Interviewer: One aspartate, midway along a charged loop, faces both chains of an antibody Fv. It belongs to our target, an acyl dehydratase from a Clostridiaceae bacterium.

Target sequence: MYLEDYVIGKSYELEEVIFTEEEIIRFAKEFDPRPIHVDKEAAKELYFGGIISSGLHTFVKCWSVWVKTFKDAEGMIAGMGIDNLRWHNPVYPGDHLKGTITIKDVKPREGKPNGVVTYHLHVVNQDDKDVMTMTAKALIKRRD

Starting Fv: VH: QVQLVQSGAEVKKPGASVKVSCKASGYTFIRYYMHWVRQAPGQGLEWIGKIDPFDGGTHFNQKFEDRATLTVDRSTSTVYMELSSLRSEDTAVYYCAKRKRFGFGYWGQGTTVTVSS VL: DIQMTQSPSSLSASVGDRVTITCRTSGNINNRLAWYQQKPGKAPKLLIYNANKLADAVPSRFSGSGSGTDYTLTISSLQPEDFATYYCQHNSRNSVTFGGGTKVEIK

Predicted complex (target, then binder):
Amino acid sequence: MYLEDYVIGKSYELEEVIFTEEEIIRFAKEFDPRPIHVDKEAAKELYFGGIISSGLHTFVKCWSVWVKTFKDAEGMIAGMGIDNLRWHNPVYPGDHLKGTITIKDVKPREGKPNGVVTYHLHVVNQDDKDVMTMTAKALIKRRD
Amino acid sequence: QVQLVQSGAEVKKPGASVKVSCKASGYTFIRYYMHWVRQAPGQGLEWIGKIDPFDGGTHFNQKFEDRATLTVDRSTSTVYMELSSLRSEDTAVYYCAKRKRFGFGYWGQGTTVTVSS
Amino acid sequence: DIQMTQSPSSLSASVGDRVTITCRTSGNINNRLAWYQQKPGKAPKLLIYNANKLADAVPSRFSGSGSGTDYTLTISSLQPEDFATYYCQHNSRNSVTFGGGTKVEIK
Repeated sequence: MYLEDYVIGKSYELEEVIFTEEEIIRFAKEFDPRPIHVDKEAAKELYFGGIISSGLHTFVKCWSVWVKTFKDAEGMIAGMGIDNLRWHNPVYPGDHLKGTITIKDVKPREGKPNGVVTYHLHVVNQDDKDVMTMTAKALIKRRD
Repeated sequence: QVQLVQSGAEVKKPGASVKVSCKASGYTFIRYYMHWVRQAPGQGLEWIGKIDPFDGGTHFNQKFEDRATLTVDRSTSTVYMELSSLRSEDTAVYYCAKRKRFGFGYWGQGTTVTVSS
Repeated sequence: DIQMTQSPSSLSASVGDRVTITCRTSGNINNRLAWYQQKPGKAPKLLIYNANKLADAVPSRFSGSGSGTDYTLTISSLQPEDFATYYCQHNSRNSVTFGGGTKVEIK
């Protein structure tokens, strides 16, 4: 999609993802090695009662589902930022997550061959509990 | 293997209360909502409410909000549904249900509650 | 709150027929819709979730389709064991709604 193809308020339902214990631990050992993300025995005694996914892992995995649709690829210049990233509920091994992307804003840049698209990502689990919300902004080309 | 086993049939008079249990096994009890759904004879399915066993938080269908109570006993992995001020129209089969992926894939066997004068 | 209108309320069909059941919603539910089969005296059985995803161990003759406010359950070739009542279901964060049901009778 190019800038002109975006419709404010349009939503895209994303394919579900599953978080496995093995991948949760593998990601966290490299990027977020807190006991609640890497140590099964210690995590049993902590607040959540077991291993949970790093919030950083939840973010990148769920966002990647949108990226892999390639719907914004043709017009994509670069990411501009992420705002209001919030983790609402934990992600346990075996959880299924489903995201929805909503186009919140489309702002053409005056005198430029591009504009800023604002995406909102809303992720829920199999119980419809909110897991994560965030806003992303990207610089997108005009057609032609 | 996930199982939801409910308490036996109940016969109650109008104005009484009923408390139905749902014992869960085969999964980590505190991770998932437990839902309650009822079905009056010859009628469709009606959602009553849900409870989060992690913190005891509840949400109800507005129709039942004043009369329904959901509680948990974590030590026995059991959810209880209590309906007070019973009327004849509360005669139904009451089910507990749990999600599998994004649908109710696990159901209790049902508990028949009969309210008669 | 989303209102769910399921149609028809009942139908009769022969073994081998293609059967379609529809569920219409009062607002866009973004494919957050499930279908259930219920036989007399039994709990409901999940057939379809997220509008078109087949639940585990459900025969491939069942399929779901639709989007927005209009959804369909299809049985491609009705079998004797498919005599049952079928329900659609939508949920939001803190609310669950079932359709009124469709009774399928085998001729």

Designer: That is Asp128. All structures and binding outcomes here come from computation, not experiment. Numbering is sequential along each chain. Binder residues are marked HC (heavy chain) or LC (light chain); unmarked ones are the target's.

Interviewer: What does HC F102M do, in CDR-H3?

Designer: It brings a large predicted loss. HC Phe102 rests against Glu16, His96, Leu97, Lys98, Asn125 and Gln126, and with methionine the model finds no reliable pose. A flexible chain probably cannot replace that broad, flat ring.

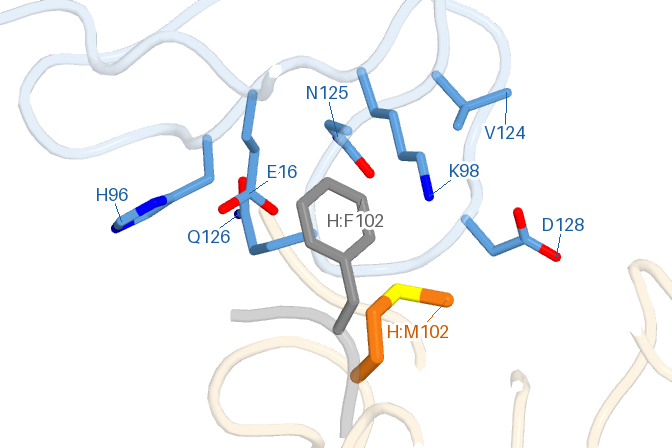
HC F102M near Glu16, His96, Lys98 and Gln126, with the old side chain gray, the new one orange and target residues blue. These views use one predicted model apiece and draw its polar contacts as dashes; a bond that most other predictions lack is treated as absent in the text.

Interviewer: And LC R32L with LC N91H, in CDR-L1 and CDR-L3?

Designer: The mutant scores far below the baseline. LC Arg32, though close to the like-charged Lys98, forms a salt bridge with Asp128, and LC Asn91 hydrogen-bonds to that same aspartate. The new pose is uncertain. Disturbing Asp128's partners may be the cost, but either change could be responsible.

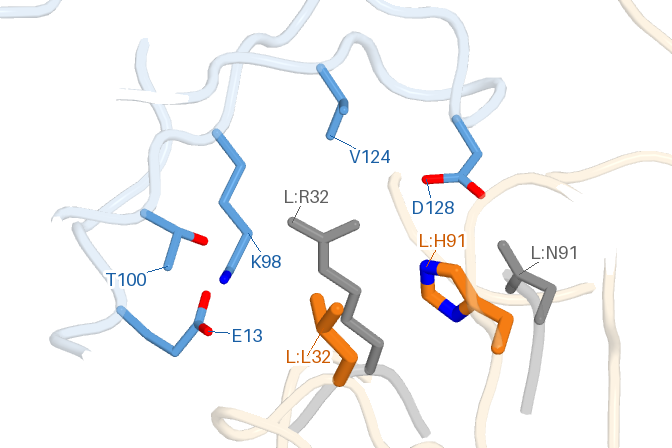
LC R32L and LC N91H near Lys98 and Asp128.

Interviewer: How about HC R101Y in CDR-H3 with LC N50R in CDR-L2?

Designer: Predicted binding is much weaker. HC Arg101 lies against His96 and LC Asn50 against Lys98, while the mutant has no dependable placement. Arginine beside Lys98 might be repelled, though the pairing leaves that untested.

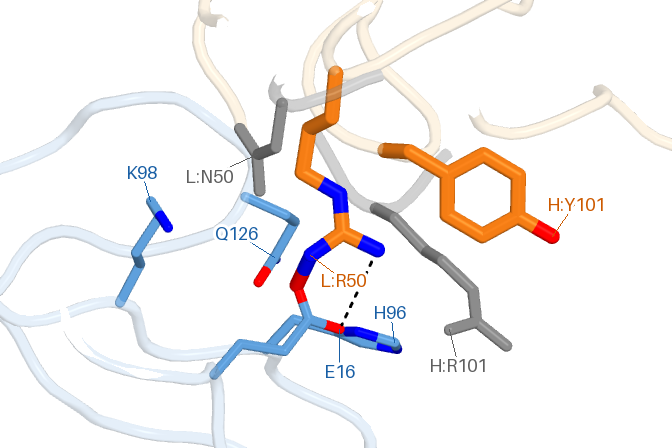
HC R101Y and LC N50R near Glu16, His96 and Lys98.

Interviewer: What about HC R101K with LC N30Y, in CDR-L1?

Designer: It ranks far worse. Lysine keeps the charge near His96 but lacks arginine's flat tip, and tyrosine adds bulk where LC Asn30 touches Glu13. Without a trustworthy pose, I cannot separate the effects.

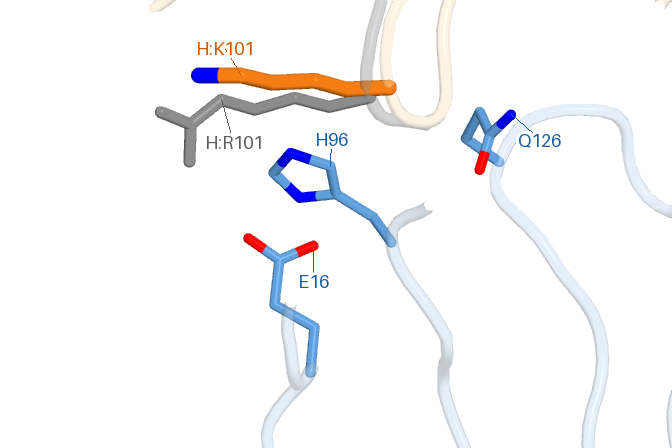
HC R101K near Glu16, His96 and Gln126.

Interviewer: And HC Y33P, in CDR-H1?

Designer: That is a predicted loss. HC Tyr33 contacts Asp127 and Lys129, with a backbone hydrogen bond to Asp127. The mutant's placement is unclear, but proline has no amide hydrogen and constrains the backbone, which could upset that bond.

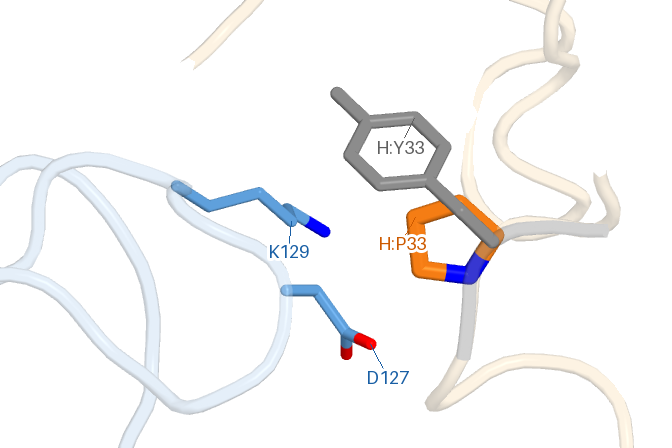
HC Y33P near Asp127 and Lys129.

Interviewer: What happens with HC F102Q plus LC R93Y, in CDR-L3?

Designer: By the model, it is far less likely to bind. The ring beside His96 and Lys98 becomes a polar amide, and LC Arg93 gives up the charge that pairs with Asp130. Either could explain why no convincing pose emerges.

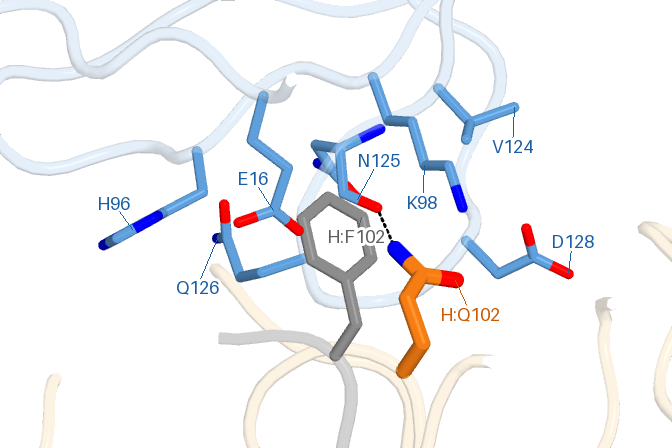
HC F102Q near His96, Lys98, Asn125 and Gln126.

Interviewer: And HC R101F alone?

Designer: It scores below the baseline, with an unresolved pose. Phenylalanine could in principle stack on His96, so the loss suggests that arginine offers something more, perhaps its charge near Glu16.

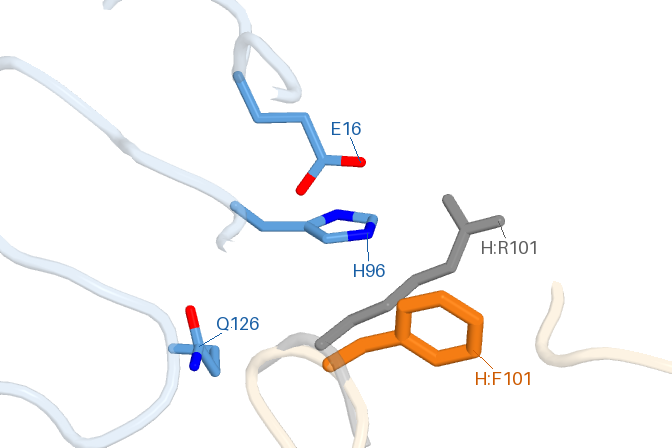
HC R101F near Glu16, His96 and Gln126.

Interviewer: What of HC Y33N with HC F54K, in CDR-H2?

Designer: The pair gives a predicted gain and becomes the baseline. HC Asn33 keeps the backbone hydrogen bond and the packing with Asp127, but no longer touches Lys129. HC Phe54 sits against Tyr47 and Phe48, whereas its lysine replacement makes no lasting contact. Elsewhere, LC Arg93 gains a hydrogen bond to the Asp128 backbone. Neither aromatic ring seems essential, though I cannot credit either change alone.

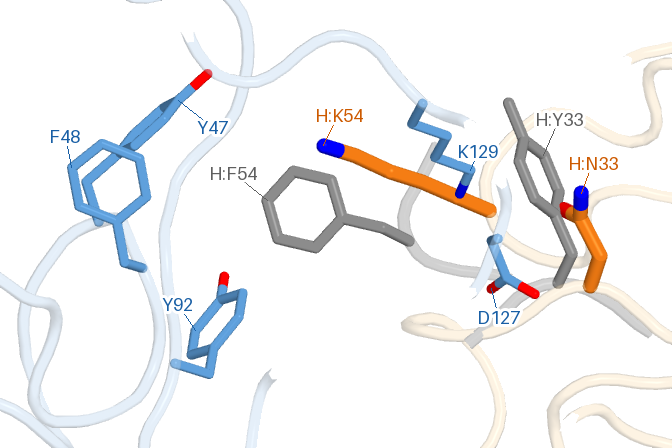
HC Y33N and HC F54K near Tyr47, Phe48, Asp127 and Lys129.

Interviewer: On that baseline, what does HC F102V do?

Designer: Predicted binding is far weaker, and the model cannot settle on a pose. Valine is hydrophobic but short and branched, so it probably cannot span the surface from Glu16 to Gln126 as the ring does.

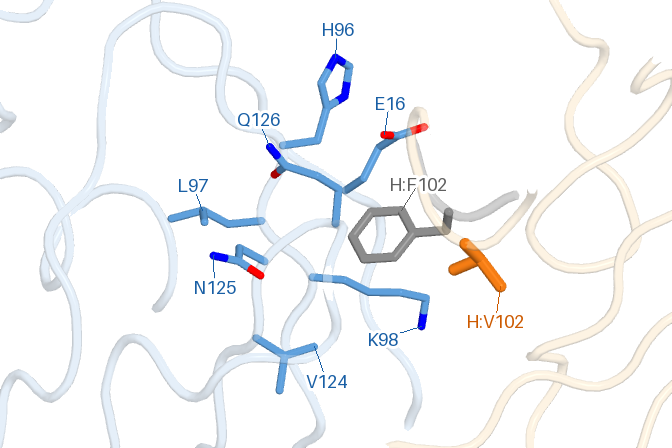
HC F102V laid onto the earlier design's pose, near Glu16, His96, Lys98 and Gln126.

Interviewer: And HC R31T in CDR-H1 with HC R99K in CDR-H3?

Designer: The mutant ranks far worse. In the baseline, HC Arg31 leans on Tyr92 and HC Arg99 forms a salt bridge with Asp128. Lysine retains the charge, while threonine may be too short to reach Tyr92. With no firm pose, the blame stays unassigned.

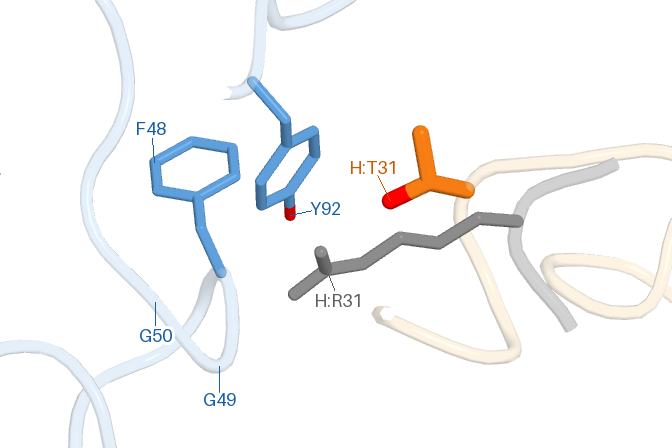
HC R31T near Phe48, Gly49 and Tyr92.

Interviewer: How does HC D52Y, in CDR-H2, fare with HC F102Y?

Designer: It is a large predicted loss, with no credible placement. Replacing HC Asp52 removes the charge that pairs with Lys129, and HC Tyr102 adds a hydroxyl to a closely surrounded ring. This pair cannot tell us whether that hydroxyl alone is tolerated.

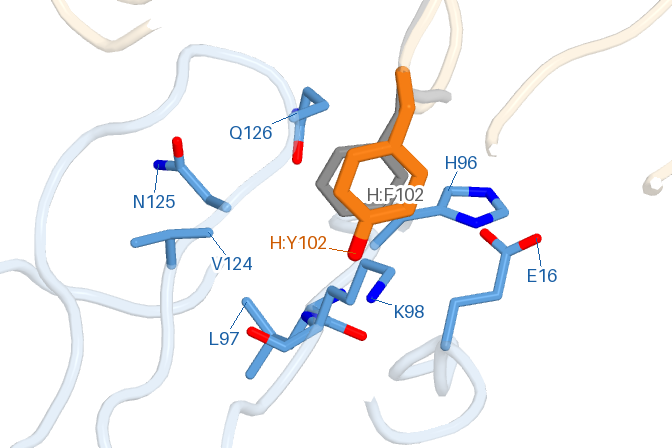
HC F102Y laid onto the earlier design's pose, near His96, Lys98 and Gln126.

Interviewer: What about HC R101Y with HC F102I?

Designer: It scores far below the baseline, where HC Arg101 has a salt bridge with Glu16 as well as its His96 contact. Tyrosine cannot supply that charge, and isoleucine lacks the flat face of HC Phe102. The pose is doubtful, and both changes may contribute.

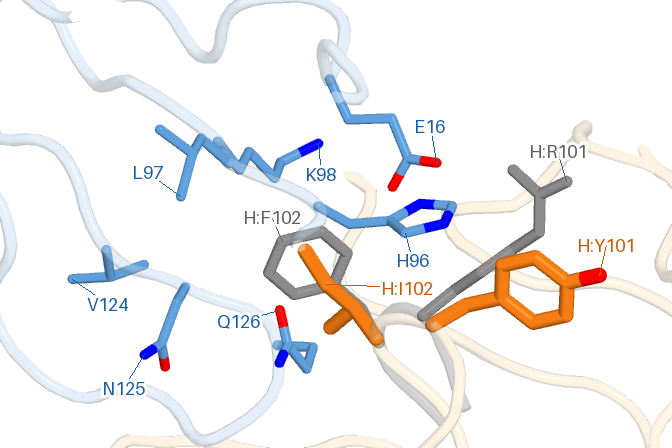
HC R101Y and HC F102I near Glu16, His96, Lys98 and Gln126.

Interviewer: And HC N33K with LC R93Y?

Designer: The model rates it much less likely to bind. Lysine puts a long, charged chain where HC Asn33 meets Asp127. Tyrosine displaces an arginine that pairs with Asp130 and both touches and hydrogen-bonds to Asp128. No clear pose results. Both mutants carrying LC R93Y lose heavily, but neither isolates it.

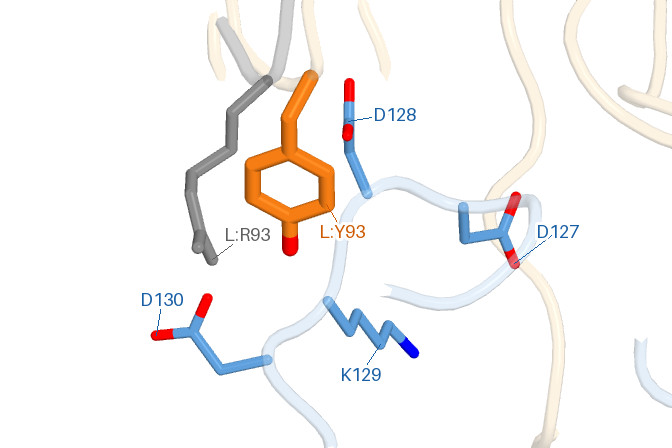
LC R93Y laid onto the earlier design's pose, near Asp128 and Asp130.

Interviewer: What do HC R31K and HC R99T give?

Designer: Much weaker predicted binding. The arginine against Tyr92 and the one paired with Asp128 are both replaced again, and the model cannot place the mutant with any certainty. Lysine may cover Tyr92 less well, or threonine may suit CDR-H3 poorly.

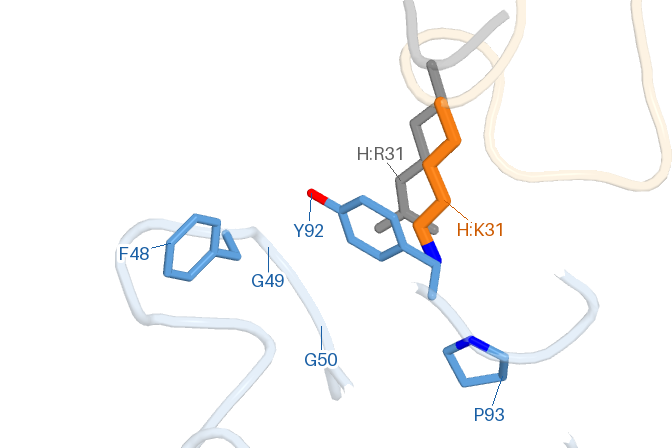
HC R31K near Phe48, Tyr92 and Pro93.

Interviewer: And HC R99L alone?

Designer: It ranks better and is carried forward. The salt bridge to Asp128 goes, and leucine nestles against Asp127. HC Arg31 gains a backbone hydrogen bond to Lys129, and HC Tyr32 now touches and hydrogen-bonds to Gln126. Some packing is lost: HC Asn33 on Asp127, HC Phe102 on Leu97 and LC Tyr49 on Glu16.

Asp128 still has LC partners, so I infer that this arginine is dispensable and leucine lets CDR-H1 settle more favorably. That casts suspicion on the HC Arg31 changes in the earlier pairs, without proving them responsible.

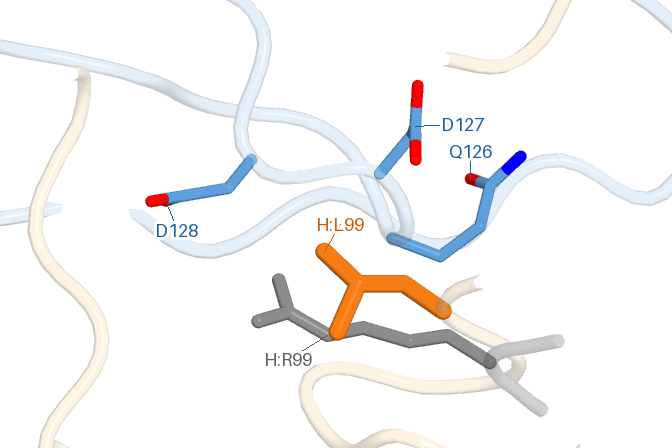
HC R99L near Gln126, Asp127 and Asp128.

Interviewer: What does HC Y32N do, in CDR-H1?

Designer: It scores below the new baseline. HC Tyr32 hydrogen-bonds to Gln126 and lies against Gln126 and Asp127, whereas asparagine only grazes Asp127 and Lys129. It seems too short to do the ring's job.

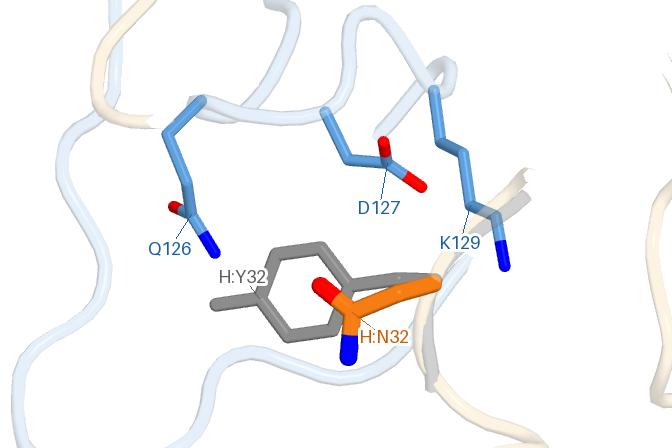
HC Y32N near Gln126, Asp127 and Lys129.

Interviewer: Which design comes out best overall?

Designer: The one carrying HC Y33N, HC F54K and HC R99L. It ranks far better than the start, although its predicted interface is only moderately confident.

Final Fv: VH: QVQLVQSGAEVKKPGASVKVSCKASGYTFIRYNMHWVRQAPGQGLEWIGKIDPKDGGTHFNQKFEDRATLTVDRSTSTVYMELSSLRSEDTAVYYCAKLKRFGFGYWGQGTTVTVSS VL: DIQMTQSPSSLSASVGDRVTITCRTSGNINNRLAWYQQKPGKAPKLLIYNANKLADAVPSRFSGSGSGTDYTLTISSLQPEDFATYYCQHNSRNSVTFGGGTKVEIK

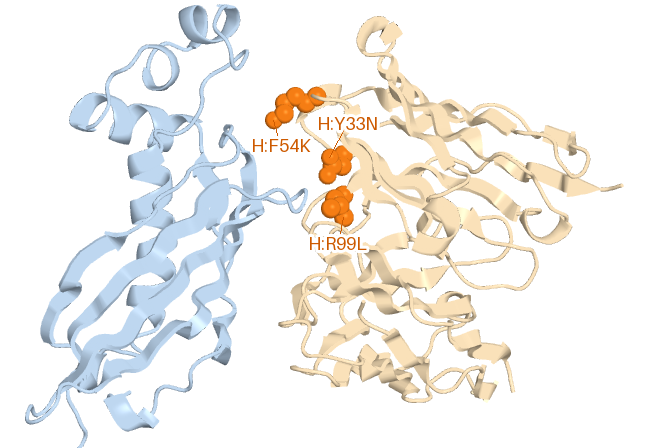
The whole final complex, with the target pale blue, the binder pale orange and side chains that differ from the start as orange spheres.

Interviewer: So what does this target want from a binder?

Designer: The predictions favor phenylalanine at HC 102 over the patch around His96 and Lys98, with arginine at HC 101 reaching Glu16. Along the loop from Gln126 to Asp130, they favor tyrosine at HC 32, leucine at HC 99 and a residue at HC 33, such as asparagine, that preserves the backbone hydrogen bond.

Paired changes suggest, less firmly, keeping HC Arg31 on Tyr92, HC Asp52 opposite Lys129, LC Arg32 and LC Asn91 at Asp128, and LC Arg93 at Asp130. Avoid swapping the HC 102 ring for an aliphatic chain, putting proline at HC 33, shortening HC Tyr32, or assuming that every acidic residue needs another positive partner.